# Shaping a nanobody against arsenate reductase

The target is arsenate reductase from Boothiomyces macroporosus, possibly a single domain of it.

Target sequence: MRFLFLQKPTCSKCKTILAFLTEKIPNQFEAIDYNTTQLKKEKILEVISLMDKEDLDLVVRRDDFKGQVPTELNALAELLQDPLIMQRPILVDYEKKKAVVGRPLERIYDMFK

Our binder is a 120-residue nanobody, starting as: EVQLVESGGGLVQPGGSLRLSCTTSTSTFRIFWYGWYRQAPGKQRELVASIFYTGATFYADSMKGRFTISRDNARNTVFLEMNNLTTEDTAVYYCNAIAFRSEDSSEPYWGQGTQVTVSS

This is the structural model for those sequences.
């Protein structure tokens, strides 16, 4: 699949993006509920290695983590194994090698403009 | 500075095979992603395949089943095995690499390219 969508299905923003992706790119994305499917550190590292600085600043949920956010990607991937700490939604485009945190959701919409 | 050198291009007949190599000159950075791209005359550069340092691979849909990407992390080298080539595969093939650096972690480094020509 060209796209990977990381979601928590009970999140309203994730529901909005899932509907958008289903209409816009049917059959081109895989959706993963990272809350019920434990992502391995290596998969998380794969995803965050495709983020720019703005997305790396957004990927940790600051309401759920008050410490210093690691700048080294392996340490950040270890932190993000806790699904409470990972921000959602996230869309990955493996063709353009870009991963985006949808906060605000327009950041994901902009991937298709 | 990261430098990439492609090799293995050349002239081959339809149905033939080639193996491309790209070696990265670095001693201080992990190369997270390698990619092979190609550009035919008058066309946009397109992804062929990418590989993460763990061995996880992604192929463009049009390349499925004919091309194989692999990497040797000890030698900082990425390979593209190309089989059953057709004239439509004629292009300049480029490797690129994404290395993690704290300030520039997502910026790709590009090689100069190697020509692949498929002609009878």
């Amino acid at each position: 699949m060209r796209f990977l969508f990381l979601q928590k299905p009970t999140c309203s923003k994730c529901k909005t993006i899932l509907a958008f992706l289903t209409e816009k790119i049917p059959n081109q994305f895989e959706a993963i509920d990272y809350n019920t499917t434990q992502l391995k550190k290596e998969k998380i590292l794969e995803v965050i290695s495709l983020m720019d600085k703005e997305d790396l600043d957004l990927v940790v949920r600051r309401d759920d983590f008050k410490g210093q956010v690691p700048t080294e990607l392996n340490a950040l991937a270890e932190l993000l194994q806790d699904p409470l700490i990972m921000q959602r939604p996230i869309l990955v485009d493996y063709e353009k090698k870009k991963a985006v945190v949808g906060r605000p959701l327009e950041r994901i919409y902009d991937m298709f403009k | 500075e990261v430098q990439l050198v492609e090799s293995g291009g050349g002239l081959v007949q339809p149905g033939g095979s080639l193996r491309l190599s790209c070696t990265t000159s670095t001693s201080t950075f992990r190369i997270f992603w390698y990619g092979w791209y190609r550009q035919a005359p008058g066309k946009q550069r397109e992804l062929v395949a990418s590989i993460f340092y763990t061995g996880a691979t992604f192929y463009a849909d049009s390349m499925k089943g004919r091309f194989t990407i692999s990497r040797d992390n000890a030698r900082n080298t990425v390979f593209l095995e190309m089989n059953n080539l057709t004239t439509e595969d004629t292009a300049v093939y480029y490797c690129n690499a994404i290395a993690f650096r704290s300030e520039d972690s997502s910026e790709p480094y590009w090689g100069q390219g190697t020509q692949v020509t498929v002609s009878s």

The site includes the target's helical residues E42, L45, E46, S49, L50 and L73, loop residues M1, M51, Y94 and E95, and strand residue K97.

All structures and outcomes here are computed predictions rather than laboratory measurements. Numbering runs sequentially along each chain, without an antibody scheme, and residues are the binder's unless assigned to the target. Each candidate is compared with the parent sequence, the best design so far.

## F to H at position 58, E to G at position 103

Problem: What do these mutations in the binding loops CDR2 and CDR3 do?

Solution: They are predicted to be helpful, and both enter the parent sequence. The starting design has no reliable placement, but now H58 rests against target Y94. G103 makes no lasting contact, though either mutation could be responsible.

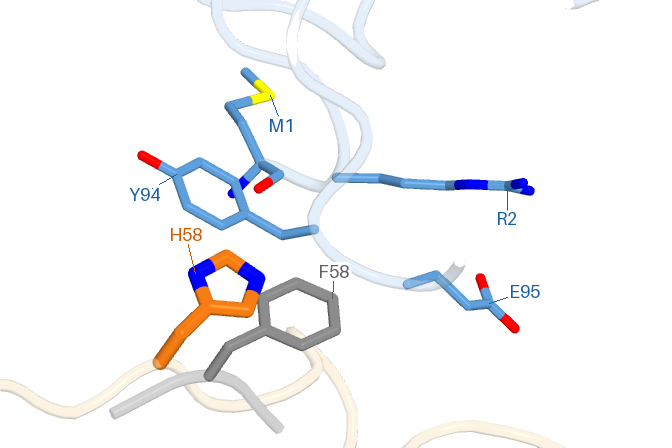
F to H at position 58 near target Y94, with the old side chain gray, the new orange and target residues blue. These views use one predicted model apiece and draw its polar contacts as dashes; a bond that most other predictions lack is treated as absent in the text.

## R to N at position 30, Y to F at 53, H to T at 58

Problem: How does changing CDR1 and CDR2 together fare?

Solution: It is predicted to be very harmful. Previously R30 grazes target N74, Y53 meets target L45 and H58 meets target Y94. Now placement is uncertain, and we cannot blame any single mutation.

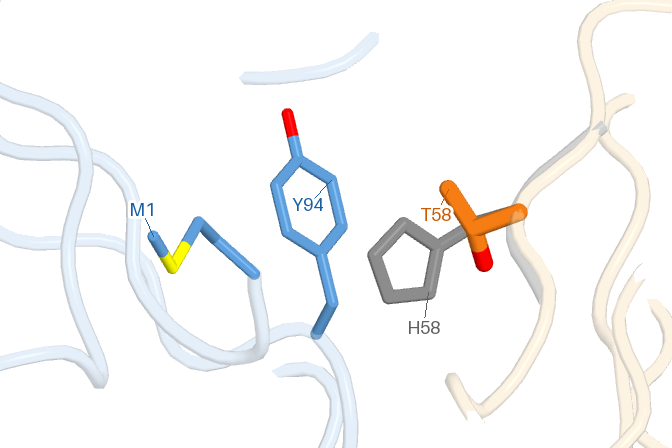
H to T at position 58, overlaid on the parent's pose near target M1 and Y94.

## Y to V at position 34, S to W at position 50

Problem: What if one side chain shrinks while another grows?

Solution: The prediction is strongly harmful. Y34 and S50 only brush target K97, yet the candidate loses its defined pose. Perhaps tryptophan is too bulky here.

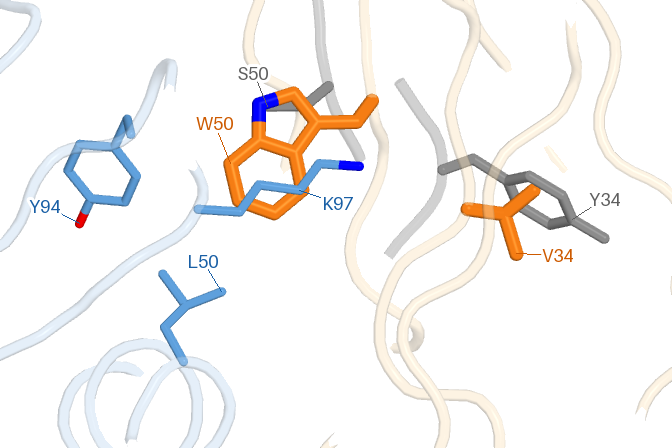
Y to V at position 34 and S to W at 50, near target Y94 and K97.

## W to S at position 33, S to F at 50, F to I at 100

Problem: What follows from removing two aromatic residues and adding one?

Solution: This is predicted to be severely harmful. In the parent, W33 lies against target E46, L50, Y94 and K97 and hydrogen-bonds to target S49, while F100 meets target L73. No dependable interface replaces that arrangement.

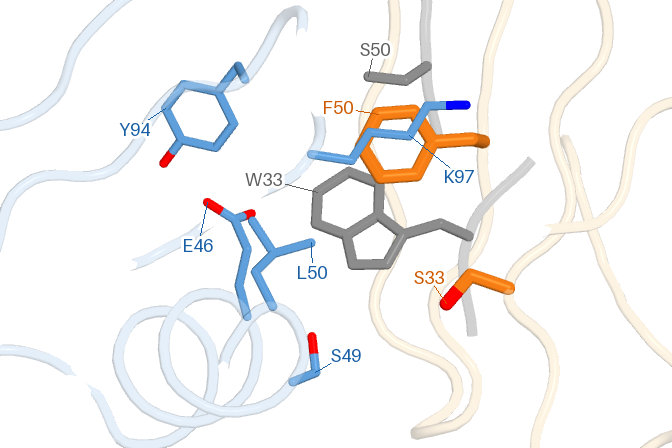
W to S at position 33 and S to F at 50, near target S49 and K97.

## S to R at position 50, F to M at 52, H to Y at 58

Problem: How does CDR2 respond to three mutations?

Solution: Together they are predicted to be very harmful. The ring of F52 covers target L45, E46 and S49, whereas this candidate finds no settled position. Flexible methionine may substitute poorly, but it is not tested alone.

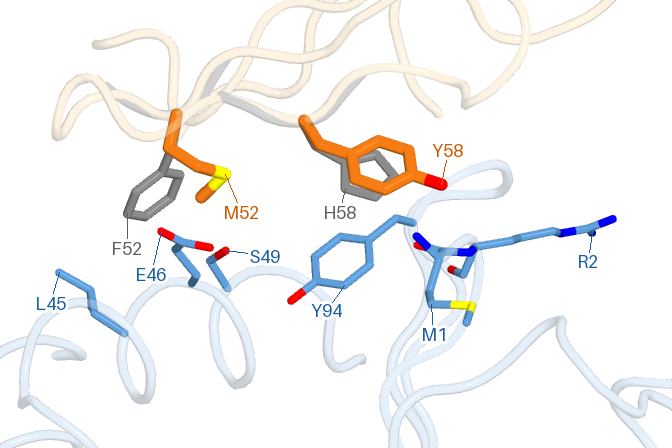
F to M at position 52 and H to Y at 58, overlaid near target E46 and Y94.

## W to N at position 33, F to L at position 52

Problem: What happens with smaller residues at both positions?

Solution: The modelled effect is very harmful. Both original rings lie against the target helix around E46 and S49. Docking becomes unreliable, plausibly because smaller side chains cover less of it.

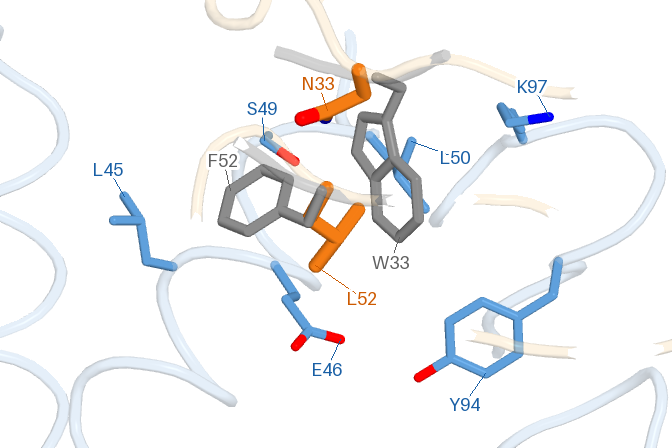
W to N at position 33 and F to L at 52, overlaid near target E46 and S49.

## F to V at position 52, S to P at position 106

Problem: What about branched valine in CDR2 and rigid proline in CDR3?

Solution: The pair is predicted to be highly harmful, leaving no clear pose. S106 has no persistent contact, so suspicion falls on losing F52 from the target helix, although proline could also distort CDR3.

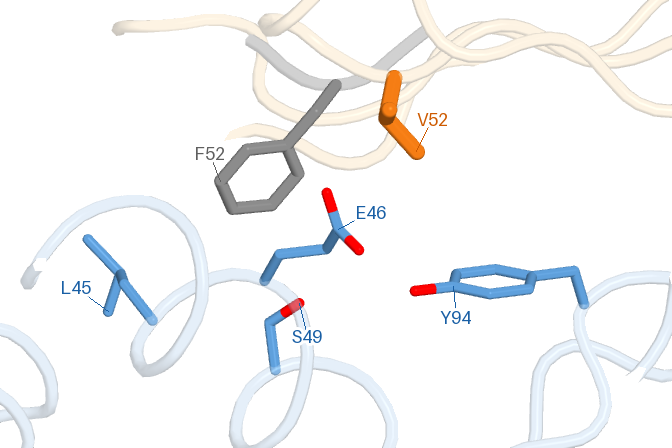
F to V at position 52 near target L45, E46 and S49.

## Y to F at position 53

Problem: Does one CDR2 hydroxyl matter?

Solution: Removing it is predicted to be helpful, and F53 is carried forward. Both rings contact target L45, but phenylalanine probably suits that nonpolar neighbor better. In the updated parent, H58 hydrogen-bonds to target E46, and S50 to target K97.

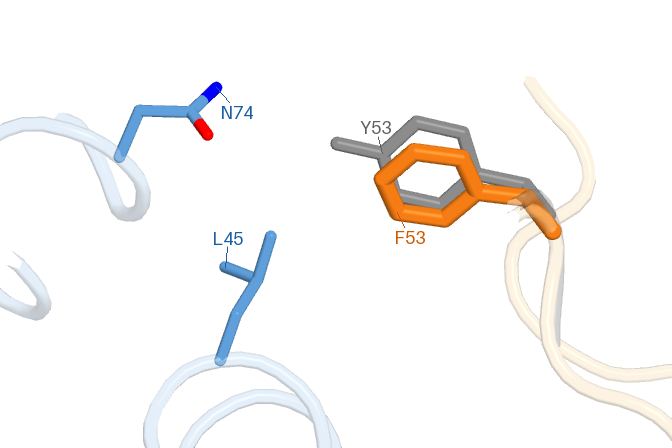
Y to F at position 53 near target L45 and N74.

## F to L at position 52, H to Y at position 58

Problem: How do these fairly conservative mutations perform?

Solution: They are predicted to be very harmful. The parent's contacts with target L45, E46, S49 and Y94 give way to uncertain placement. Shape may matter beyond hydrophobic or aromatic character.

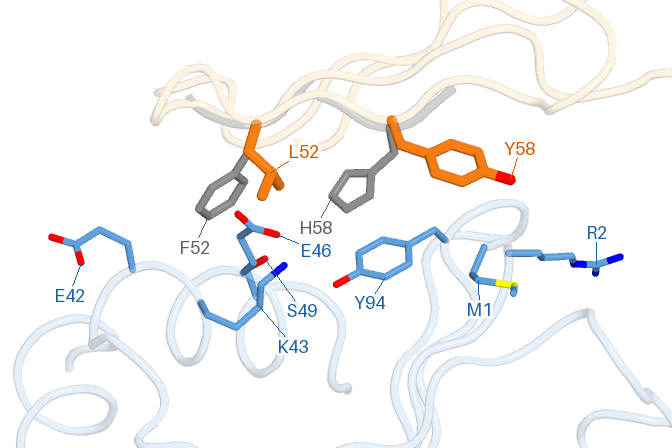
F to L at position 52 and H to Y at 58, overlaid near target E46 and Y94.

## F to K at position 52, D to Y at position 104

Problem: What if the binder becomes more positive?

Solution: This candidate's mutations are predicted to be severely harmful, with no convincing pose. D104 only skims target M51, K53 and L56, so losing the F52 ring seems the likelier cause, even though lysine could pair with target E46.

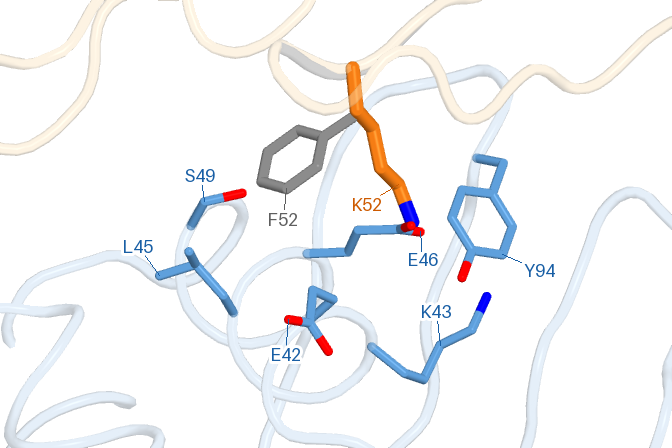
F to K at position 52, overlaid near target E42, L45 and E46.

## H to D at position 58, I to L at 98, D to G at 104

Problem: What comes of relocating a negative charge and reshaping a nonpolar residue?

Solution: A strongly harmful effect is predicted, and the interface becomes undefined. Aspartate may repel target E46, formerly the partner of H58, while leucine may disturb the fit of position 98 against target K97.

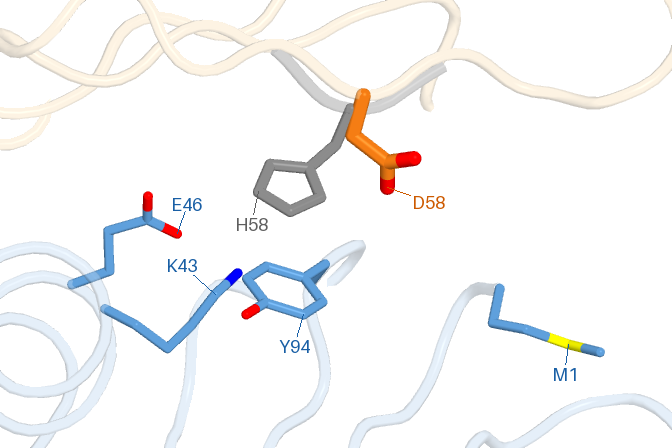
H to D at position 58, overlaid near target E46 and Y94.

## F to A at position 32, G to S at 35, S to P at 50

Problem: How do these small residues behave in CDR1 and CDR2?

Solution: They are predicted to be harmful. A32 loses the contacts of F32 with target S49 and L73. Proline cannot hydrogen-bond to target K97 through its side chain, and S35 takes over that bond. T54 gains target E42, but F53 leaves target L45 and F100 leaves target L73.

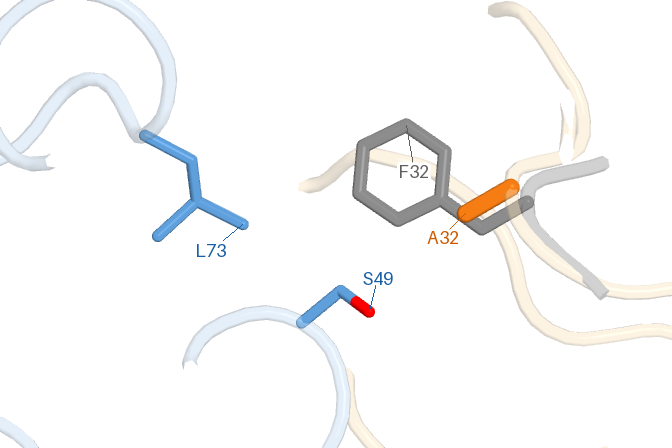
F to A at position 32 near target S49 and L73.

## F to Y at position 52

Problem: What does adding a hydroxyl do here?

Solution: That alone is predicted to be very harmful. Phenylalanine fits against target L45, E46 and S49, but tyrosine yields no trustworthy pose. There may be no room or partner for its hydroxyl.

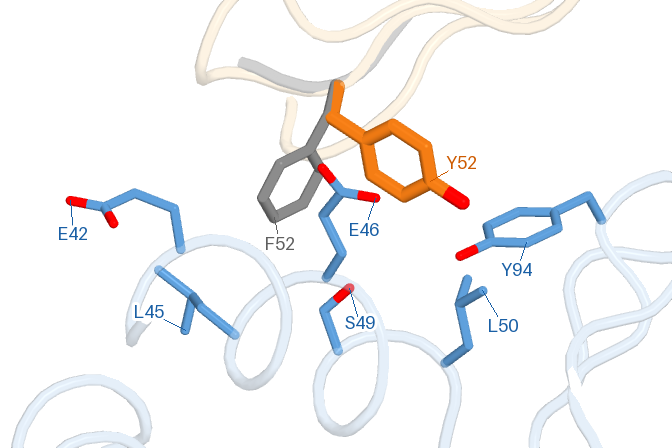
F to Y at position 52, overlaid near target L45, E46 and S49.

## H to L at position 58

Problem: How does a nonpolar residue compare with histidine?

Solution: Leucine is predicted to be highly harmful, leaving placement unresolved. It offers neither a hydrogen bond to target E46 nor a ring against target Y94, which may explain the result.

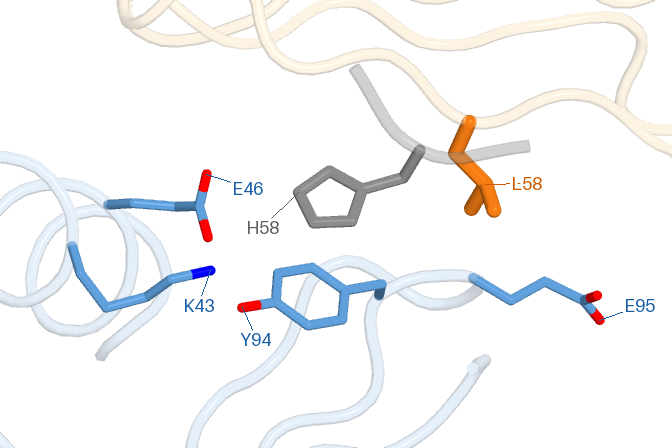
H to L at position 58 near target E46 and Y94.

## F to A at position 32, Y to M at 34, F to W at 100

Problem: What if aromatic bulk shifts from CDR1 to CDR3?

Solution: The shift is predicted to be helpful, and all three mutations stay. W100 keeps target L73, adds target S49 and L56, and hydrogen-bonds to the backbone of target T71. A32 merely grazes target S49, and M34 target K97. The larger ring may compensate for losing F32, though its contribution is not isolated.

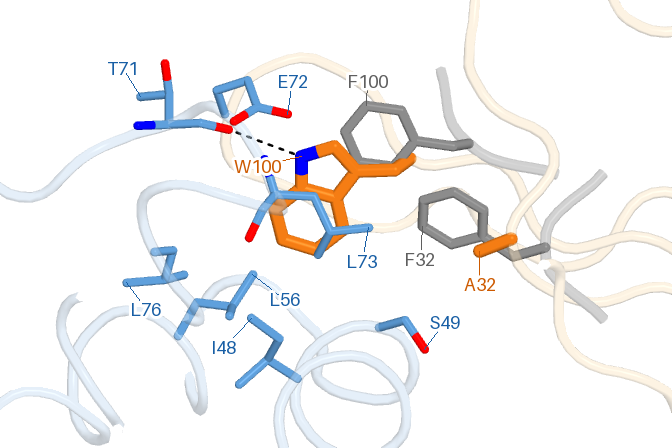
F to W at position 100 and F to A at 32, near target S49, L56, T71 and L73.

## S to N at position 50, D to G at position 104

Problem: What do a longer polar side chain and a more flexible CDR3 bring?

Solution: The pair is predicted to be helpful and joins the parent sequence. N50 retains the hydrogen bond to target K97 and adds one to the backbone of target Y94. G104 gives up aspartate's bond to target K53, while S105 gains contact with target L50 and a backbone-to-backbone bond with target M51. H58 also bonds to the backbone of target M1. Glycine may let the loop resettle, but either mutation could drive the gain.

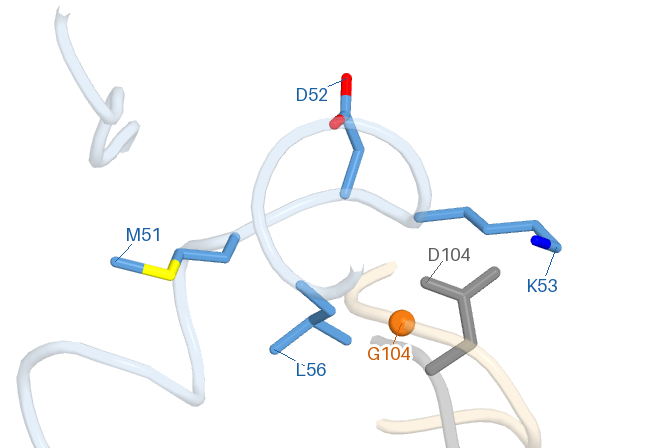
D to G at position 104 near target M51, K53 and L56.

## W to N at position 33, S to N at position 106

Problem: How does asparagine fare in these two loops?

Solution: The combination is predicted to be very harmful. N33 still hydrogen-bonds to target S49, and N106 gains a bond to the backbone of target M51. However, tryptophan's contacts with target E46, L50 and K97 vanish, and F52 shifts off target L45 and S49. Hydrogen bonds apparently cannot replace that broad ring.

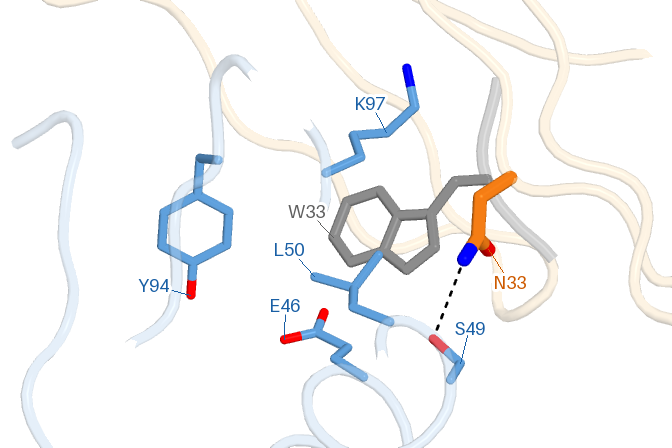
W to N at position 33 near target E46, S49, L50 and K97.

## A to V at position 32, S to N at position 106

Problem: What if N106 comes with valine in CDR1 instead?

Solution: This is predicted to be harmless but no advance, so the parent stays. V32 sits more fully against target S49, N106 has no stable partner, and contacts with target M1 and L50 are lost elsewhere. Since N106 is tolerated here, losing W33 probably explains the previous result.

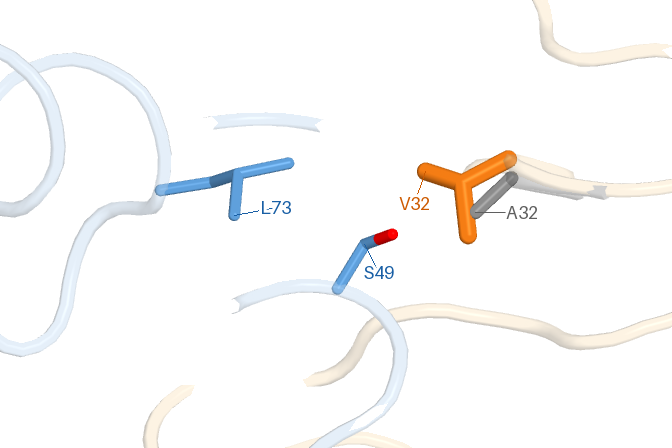
A to V at position 32 near target S49 and L73.

## S to F at position 105

Problem: What does another ring in CDR3 do?

Solution: Its predicted effect is strongly harmful. F105 reaches target S49 and L73 but abandons serine's contact with target L50 and bonds to target M51. W100 loses target S49, suggesting that the rings compete, and Y37 and H58 lose their bonds to target K97 and M1.

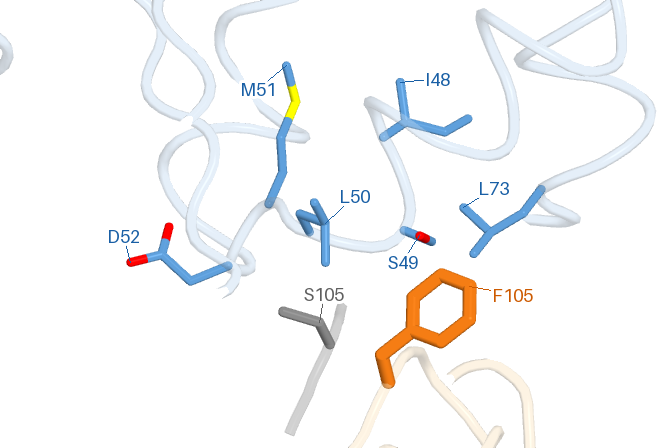
S to F at position 105 near target S49, M51 and L73.

## What this target wants from a binder

The best design, predicted to be far better than the start, carries A32, M34, N50, F53, H58, W100, G103 and G104.

Final sequence: EVQLVESGGGLVQPGGSLRLSCTTSTSTFRIAWMGWYRQAPGKQRELVANIFFTGATHYADSMKGRFTISRDNARNTVFLEMNNLTTEDTAVYYCNAIAWRSGGSSEPYWGQGTQVTVSS

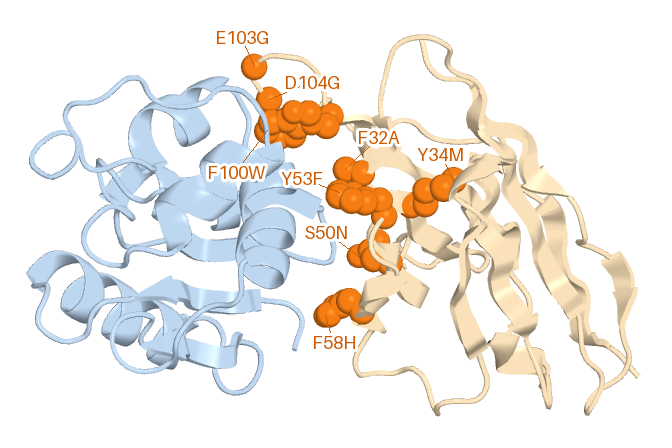
The final complex, with the target pale blue, the binder pale orange and mutated side chains as orange spheres.

The predictions favor aromatic rings over the target's helical surface: W33 against target E46, S49 and L50, F52 against target L45, E46 and S49, and W100 against target S49, L56 and L73. At both 52 and 53, they prefer phenylalanine to tyrosine.

Around these rings, they favor well-placed polar groups. Y37, N50 and N96 hydrogen-bond to target K97, with I98 alongside it. H58 rests on target Y94 and, like framework D61, bonds to the backbone of target M1. Framework Y37 and L47 meet target E95, while small S105 holds the backbone of target M51.

The predictions discourage replacing F52, shrinking W33, and putting leucine at 58 or phenylalanine at 105. Bulky residues at 50 also look unfavorable, although they appear only alongside other mutations.